Researcher: How does a binder hold a surface where greasy leucines and tyrosines lie beside charged and polar groups that need partners once water is displaced? That is the problem on UPF0102 protein A3D03_05255, from the Microgenomates group. The binder is a nanobody, numbered sequentially along its chain.

Target: MKSKNNLLLGRLGEKEAEKYLSSKNYKIIARNFRTRNGEIDIVAQESNILVFVEVKTRRNNKFGLPEEAITPWKIRALIRAAQYFLLTKNKLSSSYRIDVVSIKLDENDKPEQIKLYKNITL

Starting binder: EVQLVESGGGLVQPGGSLTLSCAASGSGFSFYTMAWYRQAPGKKRELVAGIFSDGNTLYMDSVKGRFTISRDNAKNSVYLQMNSLRAEDTAVYYCAAIRLLRTARPPSYWGQGTLVTVSS

Computed backbone of the complex, before any changes:
Amino acid sequence: MKSKNNLLLGRLGEKEAEKYLSSKNYKIIARNFRTRNGEIDIVAQESNILVFVEVKTRRNNKFGLPEEAITPWKIRALIRAAQYFLLTKNKLSSSYRIDVVSIKLDENDKPEQIKLYKNITL
Amino acid sequence: EVQLVESGGGLVQPGGSLTLSCAASGSGFSFYTMAWYRQAPGKKRELVAGIFSDGNTLYMDSVKGRFTISRDNAKNSVYLQMNSLRAEDTAVYYCAAIRLLRTARPPSYWGQGTLVTVSS
Repeated sequence: MKSKNNLLLGRLGEKEAEKYLSSKNYKIIARNFRTRNGEIDIVAQESNILVFVEVKTRRNNKFGLPEEAITPWKIRALIRAAQYFLLTKNKLSSSYRIDVVSIKLDENDKPEQIKLYKNITL
Repeated sequence: EVQLVESGGGLVQPGGSLTLSCAASGSGFSFYTMAWYRQAPGKKRELVAGIFSDGNTLYMDSVKGRFTISRDNAKNSVYLQMNSLRAEDTAVYYCAAIRLLRTARPPSYWGQGTLVTVSS
């Protein structure tokens, strides 16, 4: 089933994103935060800022989307999910932003390239 | 910035109803997500219900089907209709406003609270 392979790629990418973000002094708060209106792959903290992270993972596909090509509806969904987190986790006093981690895996499922794009809603 | 004033709290019997109101002053009310929180004695403050700037709502499971949140952007107000009240709903209820567009701004404002007591 095709969704099984996509799930494995996504999990690999999320694991690599967590390692990368931790190496950049992000503290991982939550994984796969789901709401009725969307989900957030990783919730992290950098200093006093909550960071909601979208992870994009690809293999050997040179036509992958650029990070700034995230659709307006996806950006709105991420903002809505972030608001749910702030409300339900009683974090209303926190500043937040949305980051993207783009990961390219090689044929052995090892990270070949990792790029971090901070504060993409600006 | 936004200043928030709650009203409508009081003493009510189990099974009864109350409507809480929160009046906001300041600019930009229509861009804020509004929420009601409550804090019972000896407990942490907890979310009750929220309403986004586009009118979409969320409710905690403990109040679903009994409470309804609504907003009136023309009156800069948010409301919590509380029906089928139970003793465990006894708490101070707080109105909160949050704006989640940028990381550089303080994200929330709080009212002073209004007490709801559900007792026989």

Modeller: The structures and changes in binding discussed here are all computed, not measured. Each mutant is built on and compared with the incumbent, the best design so far.

Researcher: The binder's Leu58, in CDR2, rests against the target's Tyr84. Does L58F hurt or help binding?

Modeller: It is predicted to help, and becomes the incumbent. Phe58 keeps that contact and reaches target Leu87, probably because a ring spans more hydrophobic surface. Binder Phe52 gives up Leu87, while binder Leu100 gains target Ile79.

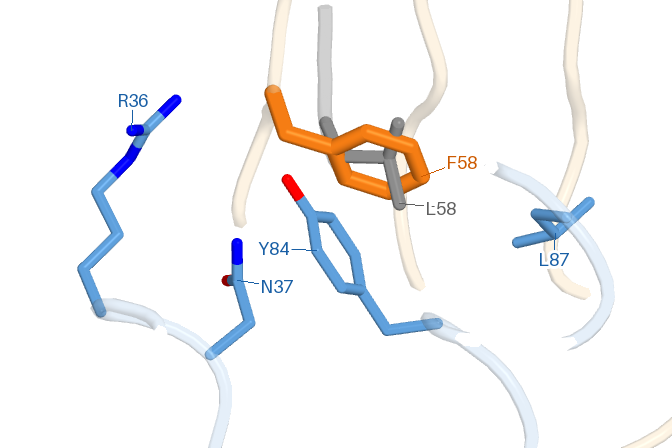
L58F, with the old side chain gray, the new one orange, and target Arg36, Asn37, Tyr84 and Leu87 blue. Throughout, dashed lines are the polar contacts of just the one model drawn; the discussion ignores those that don't recur across predictions.

Researcher: In CDR3, Ile98 touches target Gln83 and Leu92, Arg105 grazes target Ser95, Pro106 meets target Tyr96, and Ser108 meets target Leu92. Should I98Y, R105L, P106Y and S108W together keep, gain or lose binding?

Modeller: They are expected to lose a great deal. No reliable bound arrangement emerges, so the new contacts are unknown. Three added aromatics may crowd the interface, but none can be blamed individually.

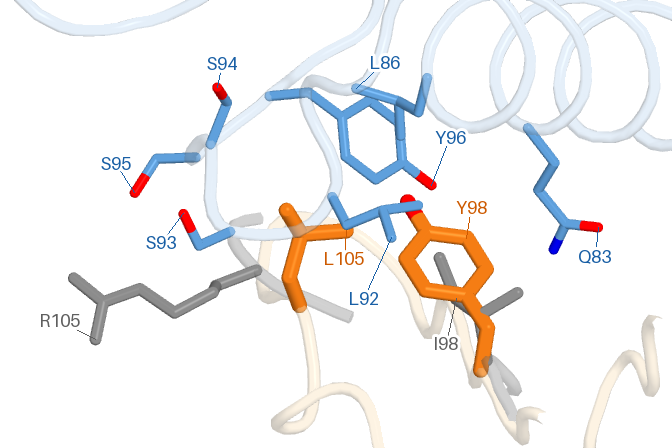
R105L and I98Y, with target Gln83, Leu92, Ser95 and Tyr96.

Researcher: Binder Phe58 covers target Tyr84 and Leu87, and Arg102 in CDR3 hydrogen-bonds to the target backbone at Thr121 and Leu122. If I order F58W with R102M, is it better or worse?

Modeller: Far worse; predicted binding drops, and the placement becomes uncertain. Tryptophan may be too large, and methionine cannot replace arginine's side-chain hydrogen bonds. Either could matter.

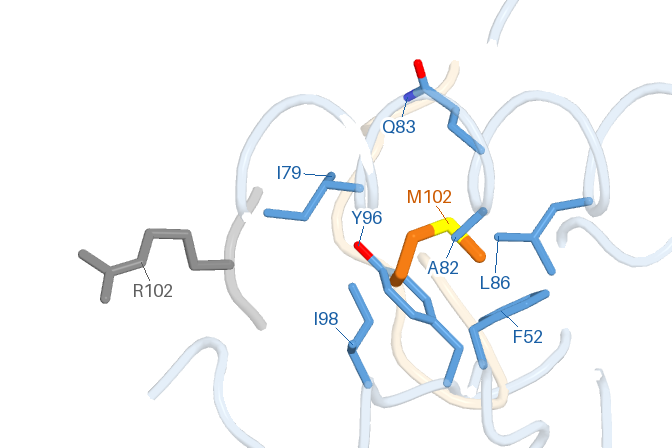
R102M laid onto the earlier design's pose, with target Ile79, Gln83, Leu86 and Tyr96.

Researcher: Phe52 in CDR2 lies against target Asn37 and Arg80, and binder Ile98 against target Gln83 and Leu92. Would F52A with I98N make a stronger or weaker binder?

Modeller: Much weaker in the prediction, with no dependable complex to inspect. Both substitutions remove hydrophobic surface, which plausibly leaves too little to bury.

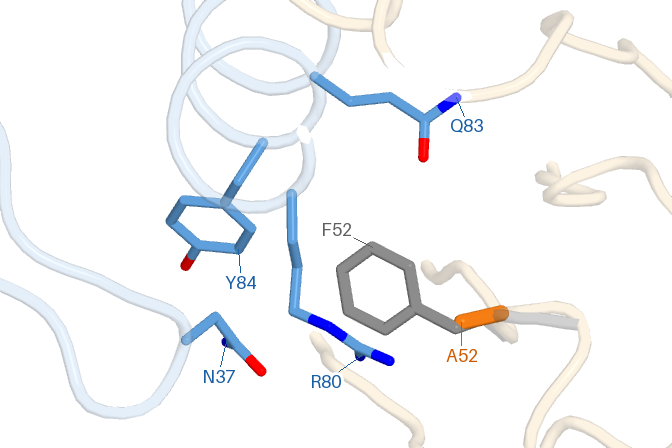
F52A laid onto the earlier pose, with target Asn37, Arg80, Gln83 and Tyr84.

Researcher: Near binder Ile98 and its target partners Gln83 and Leu92, binder Leu100 touches target Ile79 and Gln83. Do I98L and L100H together hurt or help?

Modeller: They help predicted binding, and both carry forward. Leu98 keeps the old partners and adds target Leu86, whereas His100 only brushes target Tyr96. Leucine's different branching may fit the target helix better, though its effect is not isolated.

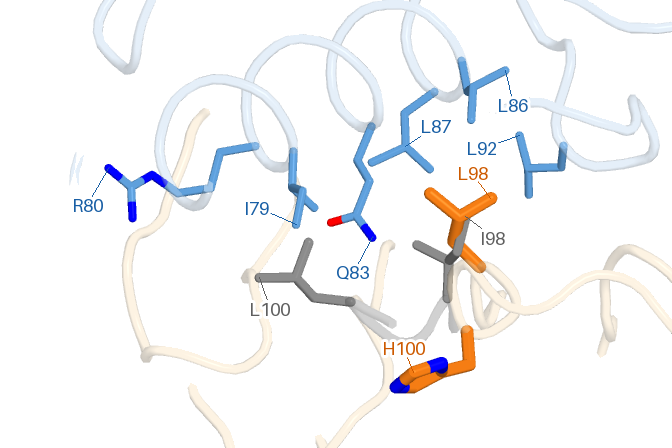
I98L and L100H, with target Ile79, Gln83, Leu86 and Leu92.

Researcher: Ala104 in CDR3 has no steady contact with the target. Is A104G expected to keep, gain or lose binding?

Modeller: It is expected to lose heavily, and no trustworthy pose results. The contacts do not explain this. Glycine allows more backbone freedom, which might unsettle this particular version of the loop.

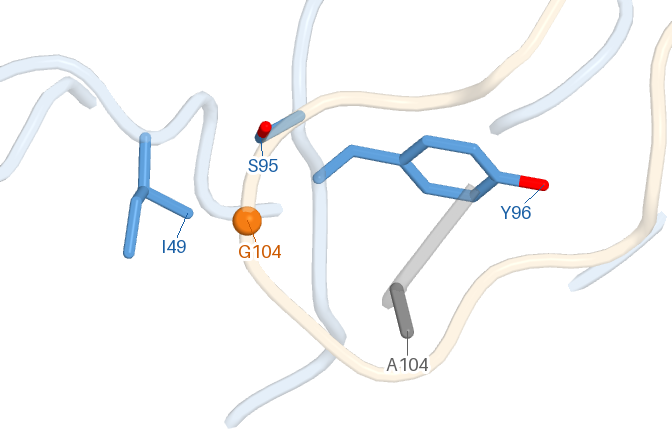
A104G laid onto the earlier pose, with target Ile49, Ser95 and Tyr96.

Researcher: Thr33 in CDR1 hydrogen-bonds to target Gln83. I'm considering ordering T33Q. Does it bind better or worse than the incumbent?

Modeller: Far worse, by prediction, with no clear placement. Glutamine can also hydrogen-bond, but its longer side chain probably overshoots a partner that threonine reaches neatly.

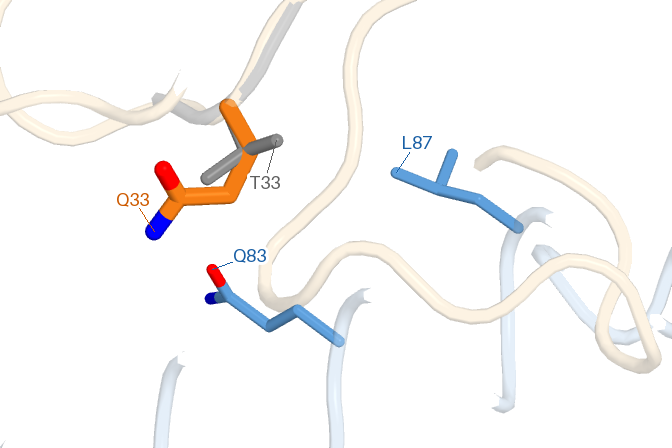
T33Q laid onto the earlier pose, with target Gln83 and Leu87.

Researcher: Take N56D, L98Y, L101Y and T103L. On the binder, Asn56 grazes target Arg80, Leu98 meets target Gln83, Leu86 and Leu92, Leu101 meets target Ile79 and Tyr96, and Thr103 has no steady partner. Stronger or weaker?

Modeller: Much weaker as modelled, and the new contacts cannot be read. Tyrosines may not fit where the CDR3 leucines sit. Tyr98 also appears in an earlier large loss, but there too it has company.

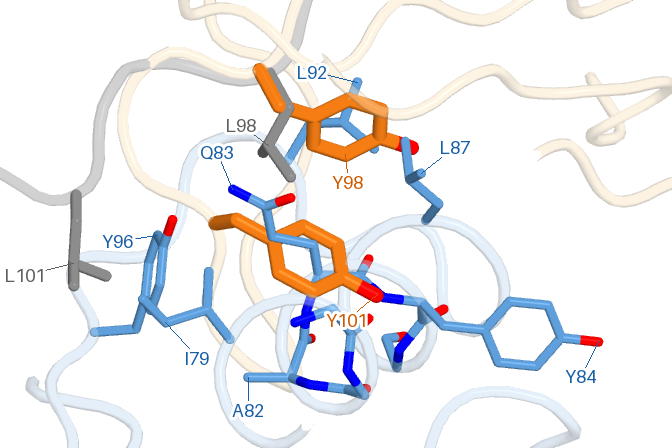
L101Y and L98Y laid onto the earlier pose, with target Ile79, Gln83, Leu92 and Tyr96.

Researcher: Binder Leu101 leans on target Ile79 and Tyr96, and binder Ser108 on target Leu92. Does L101F with S108D hurt or help?

Modeller: It hurts predicted binding badly, leaving no credible arrangement. A rigid ring could crowd the loop, or aspartate could pay for shedding water beside a leucine.

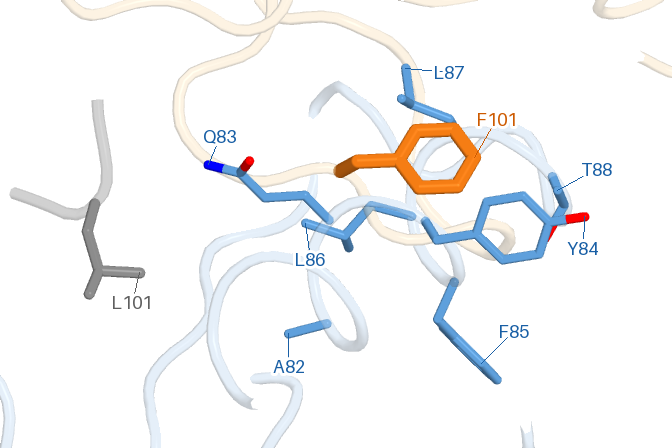
L101F laid onto the earlier pose, with target Ala82, Gln83, Leu86 and Leu87.

Researcher: Consider N56I and Y59W in CDR2, with P106I and P107L in CDR3. Asn56 skims target Arg80, Pro107 skims target Leu92, and the other two lack steady contacts. Keep, gain or lose?

Modeller: A gain is predicted, and this mutant becomes the incumbent. Ile56 lies against target Asn37 and Arg80. Trp59 rests on target Arg36 and hydrogen-bonds to its backbone. Ile106 meets target Leu86, Ser94 and Tyr96, Leu107 has no steady partner, and binder Met60 gains target Thr88. The broader footprint probably helps, but credit belongs to the set.

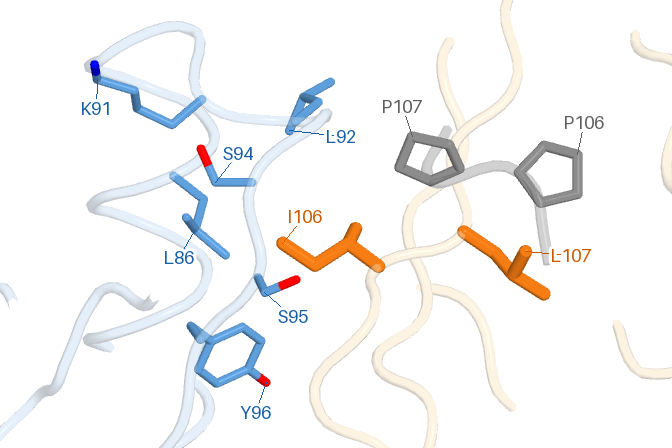
P106I and P107L, with the old binder laid onto the new pose, beside target Leu86, Leu92, Ser94 and Tyr96.

Researcher: Suppose I order F52D, T57H, F58E and L98Q. On the binder, Phe52 touches target Asn37 and Arg80, Thr57 grazes that asparagine, Phe58 covers target Tyr84 and Leu87, and Leu98 meets target Gln83, Leu87 and Leu92. Better or worse?

Modeller: Far worse; computed binding falls and no convincing complex forms. Three hydrophobic side chains become charged or polar, which probably favors water over this surface, even with a target arginine nearby.

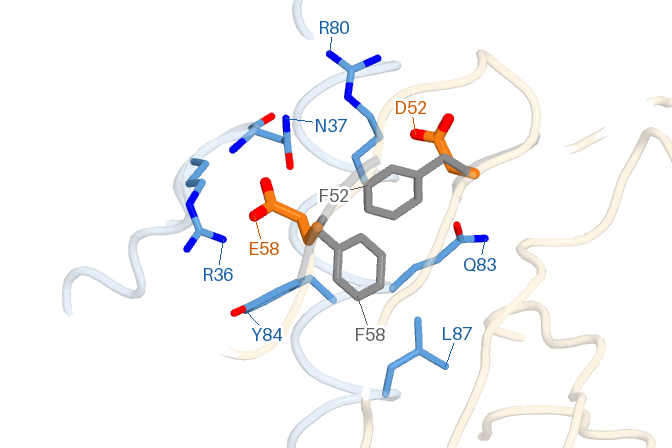
F52D and F58E laid onto the earlier pose, with target Asn37, Arg80, Tyr84 and Leu87.

Researcher: Binder His100 now rests on target Tyr96. Would you call H100L stronger or weaker?

Modeller: Neither; predicted binding is comparable, so the incumbent keeps histidine. Leu100 reaches target Ile79, Gln83, Leu86 and Tyr96. Binder Ala35 gains target Leu87, binder Phe52 gains target Gln83, and binder Leu98 trades target Leu92 for Leu86. These contacts do not explain the lack of improvement.

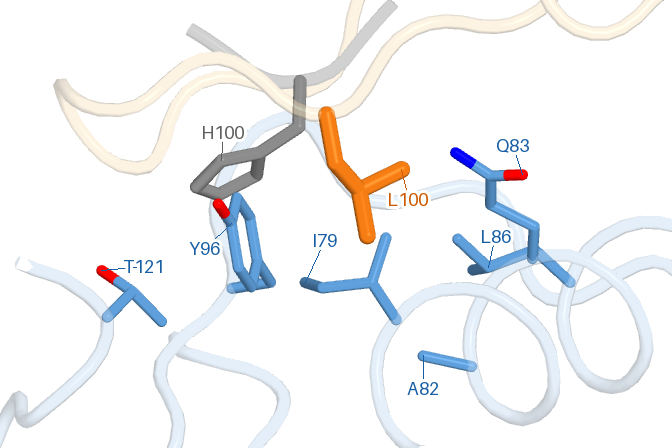
H100L, with target Ile79, Gln83, Leu86 and Tyr96.

Researcher: Binder Trp59 holds target Arg36 through packing and a hydrogen bond, while binder Arg102 just reaches target Leu122. Does W59D with R102Y hurt or help?

Modeller: Neither, in the prediction, and the incumbent stays. Asp59 only grazes target Arg36, Tyr102 brushes target Asn119 and Leu122, and binder Met60 loses target Tyr84. The tryptophan's contacts therefore seem dispensable.

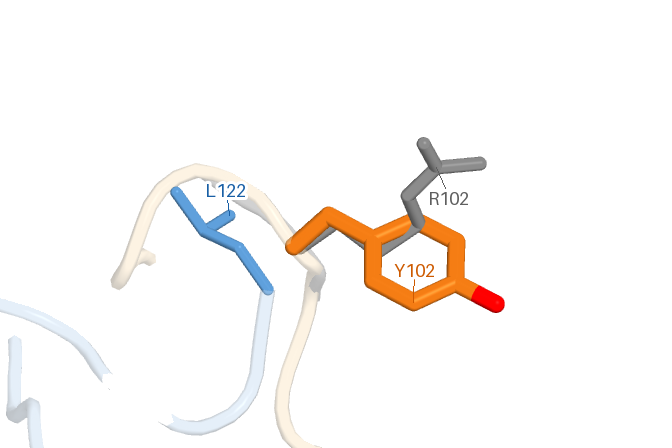
R102Y, with target Leu122.

Researcher: Now F52L, F58L, L98I and I106P. On the binder, Phe52 meets target Asn37 and Arg80; Phe58, target Tyr84 and Leu87; Leu98, target Gln83, Leu87 and Leu92; and Ile106, target Leu86, Ser94 and Tyr96. Is binding kept, gained or lost?

Modeller: A large loss is expected, with no settled pose. All the replacements are nonpolar, and three occur in the starting design. Shape probably matters, and removing both rings may be costly, but the cause is not isolated.

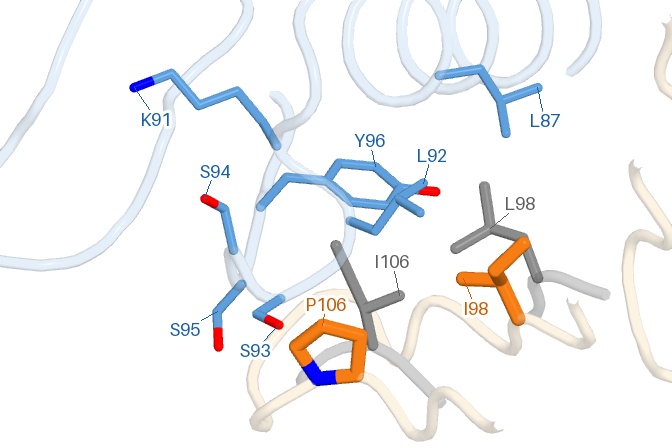
I106P and L98I, with target Leu87, Leu92, Ser94 and Tyr96.

Researcher: Binder His100 and Ile106 share target Tyr96, and the isoleucine also touches target Leu86 and Ser94. Would H100T with I106P be a better or worse mutant to order?

Modeller: Neither; modelled binding is about the same, so it is not adopted. Thr100 skims target Gln83, Pro106 has no steady contact, and binder Ala104 loses its backbone hydrogen bond to target Tyr96. Ile106 appears less essential than its contacts suggest.

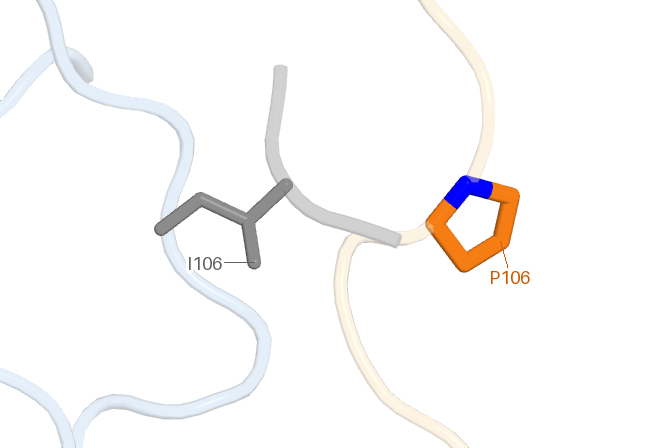
I106P, with the old binder laid onto the new pose.

Researcher: What of I56Y, F58V, I106M and S108I? On the binder, Ile56 touches target Asn37 and Arg80; Phe58, target Tyr84 and Leu87; and Ile106, target Leu86, Ser94 and Tyr96. Binder Ser108 sits against target Leu92 and hydrogen-bonds to its backbone. Stronger or weaker?

Modeller: Much weaker, as predicted, and without a reliable placement. Valine may be too short at 58, and isoleucine at 108 lacks serine's hydroxyl, though the other substitutions could contribute.

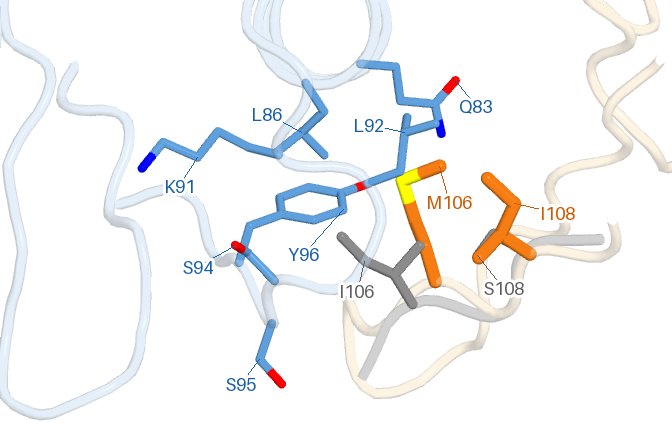
I106M and S108I, with target Leu86, Leu92, Ser94 and Tyr96.

Researcher: Binder His100 lies against target Tyr96, and binder Ala104 pairs with that residue backbone to backbone. Do H100L and A104G together hurt or help?

Modeller: They are predicted to help, giving a new incumbent. Leu100 contacts target Ile79, Gln83, Leu86 and Tyr96, and Gly104 keeps the backbone bond. Binder Leu101 and Arg102 gain backbone hydrogen bonds to target Tyr96 and Thr121 respectively, while binder Leu98 and Trp110 release target Leu92.

Since H100L alone changes little, glycine appears to make the difference here, despite its large cost in an earlier incumbent. Perhaps its flexibility pays only when surrounding residues hold the loop in place.

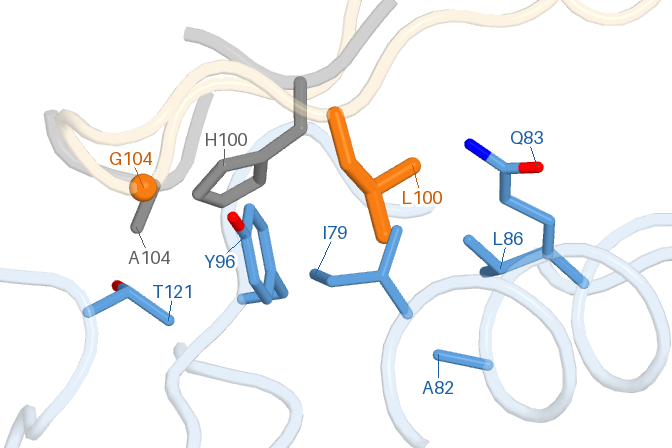
H100L and A104G, with target Ile79, Gln83, Leu86, Tyr96 and Thr121.

Researcher: Which design ranks best overall?

Modeller: That last mutant, whose predicted binding is far better than the starting design's, with a confidently modelled interface. It carries N56I, L58F, Y59W, I98L, A104G, P106I and P107L, and position 100 is back to leucine.

Final binder: EVQLVESGGGLVQPGGSLTLSCAASGSGFSFYTMAWYRQAPGKKRELVAGIFSDGITFWMDSVKGRFTISRDNAKNSVYLQMNSLRAEDTAVYYCAALRLLRTGRILSYWGQGTLVTVSS

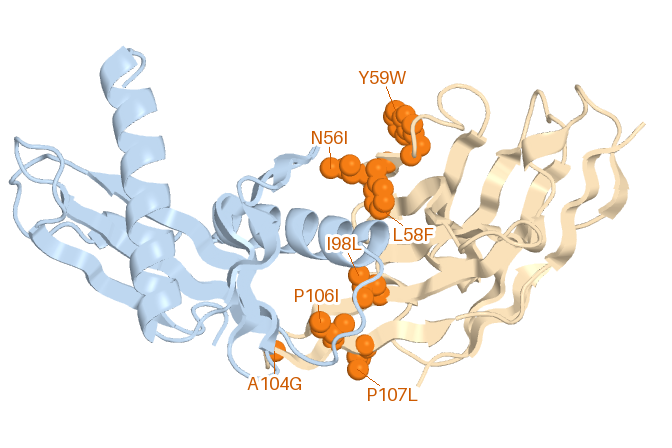
The whole final complex, with the target pale blue, the binder pale orange, and side chains that differ from the start as orange spheres.

Researcher: What does this target want from a binder?

Modeller: The predictions favor closely fitting hydrophobic side chains along the target helix from Ile79 to Thr88. On the binder, that means phenylalanines at 52 and 58 and leucine at 98, supported by Ala35, Tyr37, Leu47 and Met60. The polar groups have partners too: the short binder Thr33 hydrogen-bonds to target Gln83, binder Tyr37 bonds to the backbone of target Leu87, and binder Asp54 forms a salt bridge with target Arg80, though only the threonine is tested by substitution.

They also favor a CDR3 whose backbone pairs with target Ser94 and Tyr96, with binder Leu100 and Gly104 together in the final loop. Binder positions 59, 100, 102 and 106 tolerate some change, so a visible contact need not be an essential one.

They disfavor lengthening binder Thr33 to glutamine and, judging from combined substitutions, stripping hydrophobic bulk from 52, 58 and 98 or crowding 98, 101 and 108 with aromatics. Avoid assuming that glycine at 104 transfers between designs, because its predicted effect reverses with its surroundings.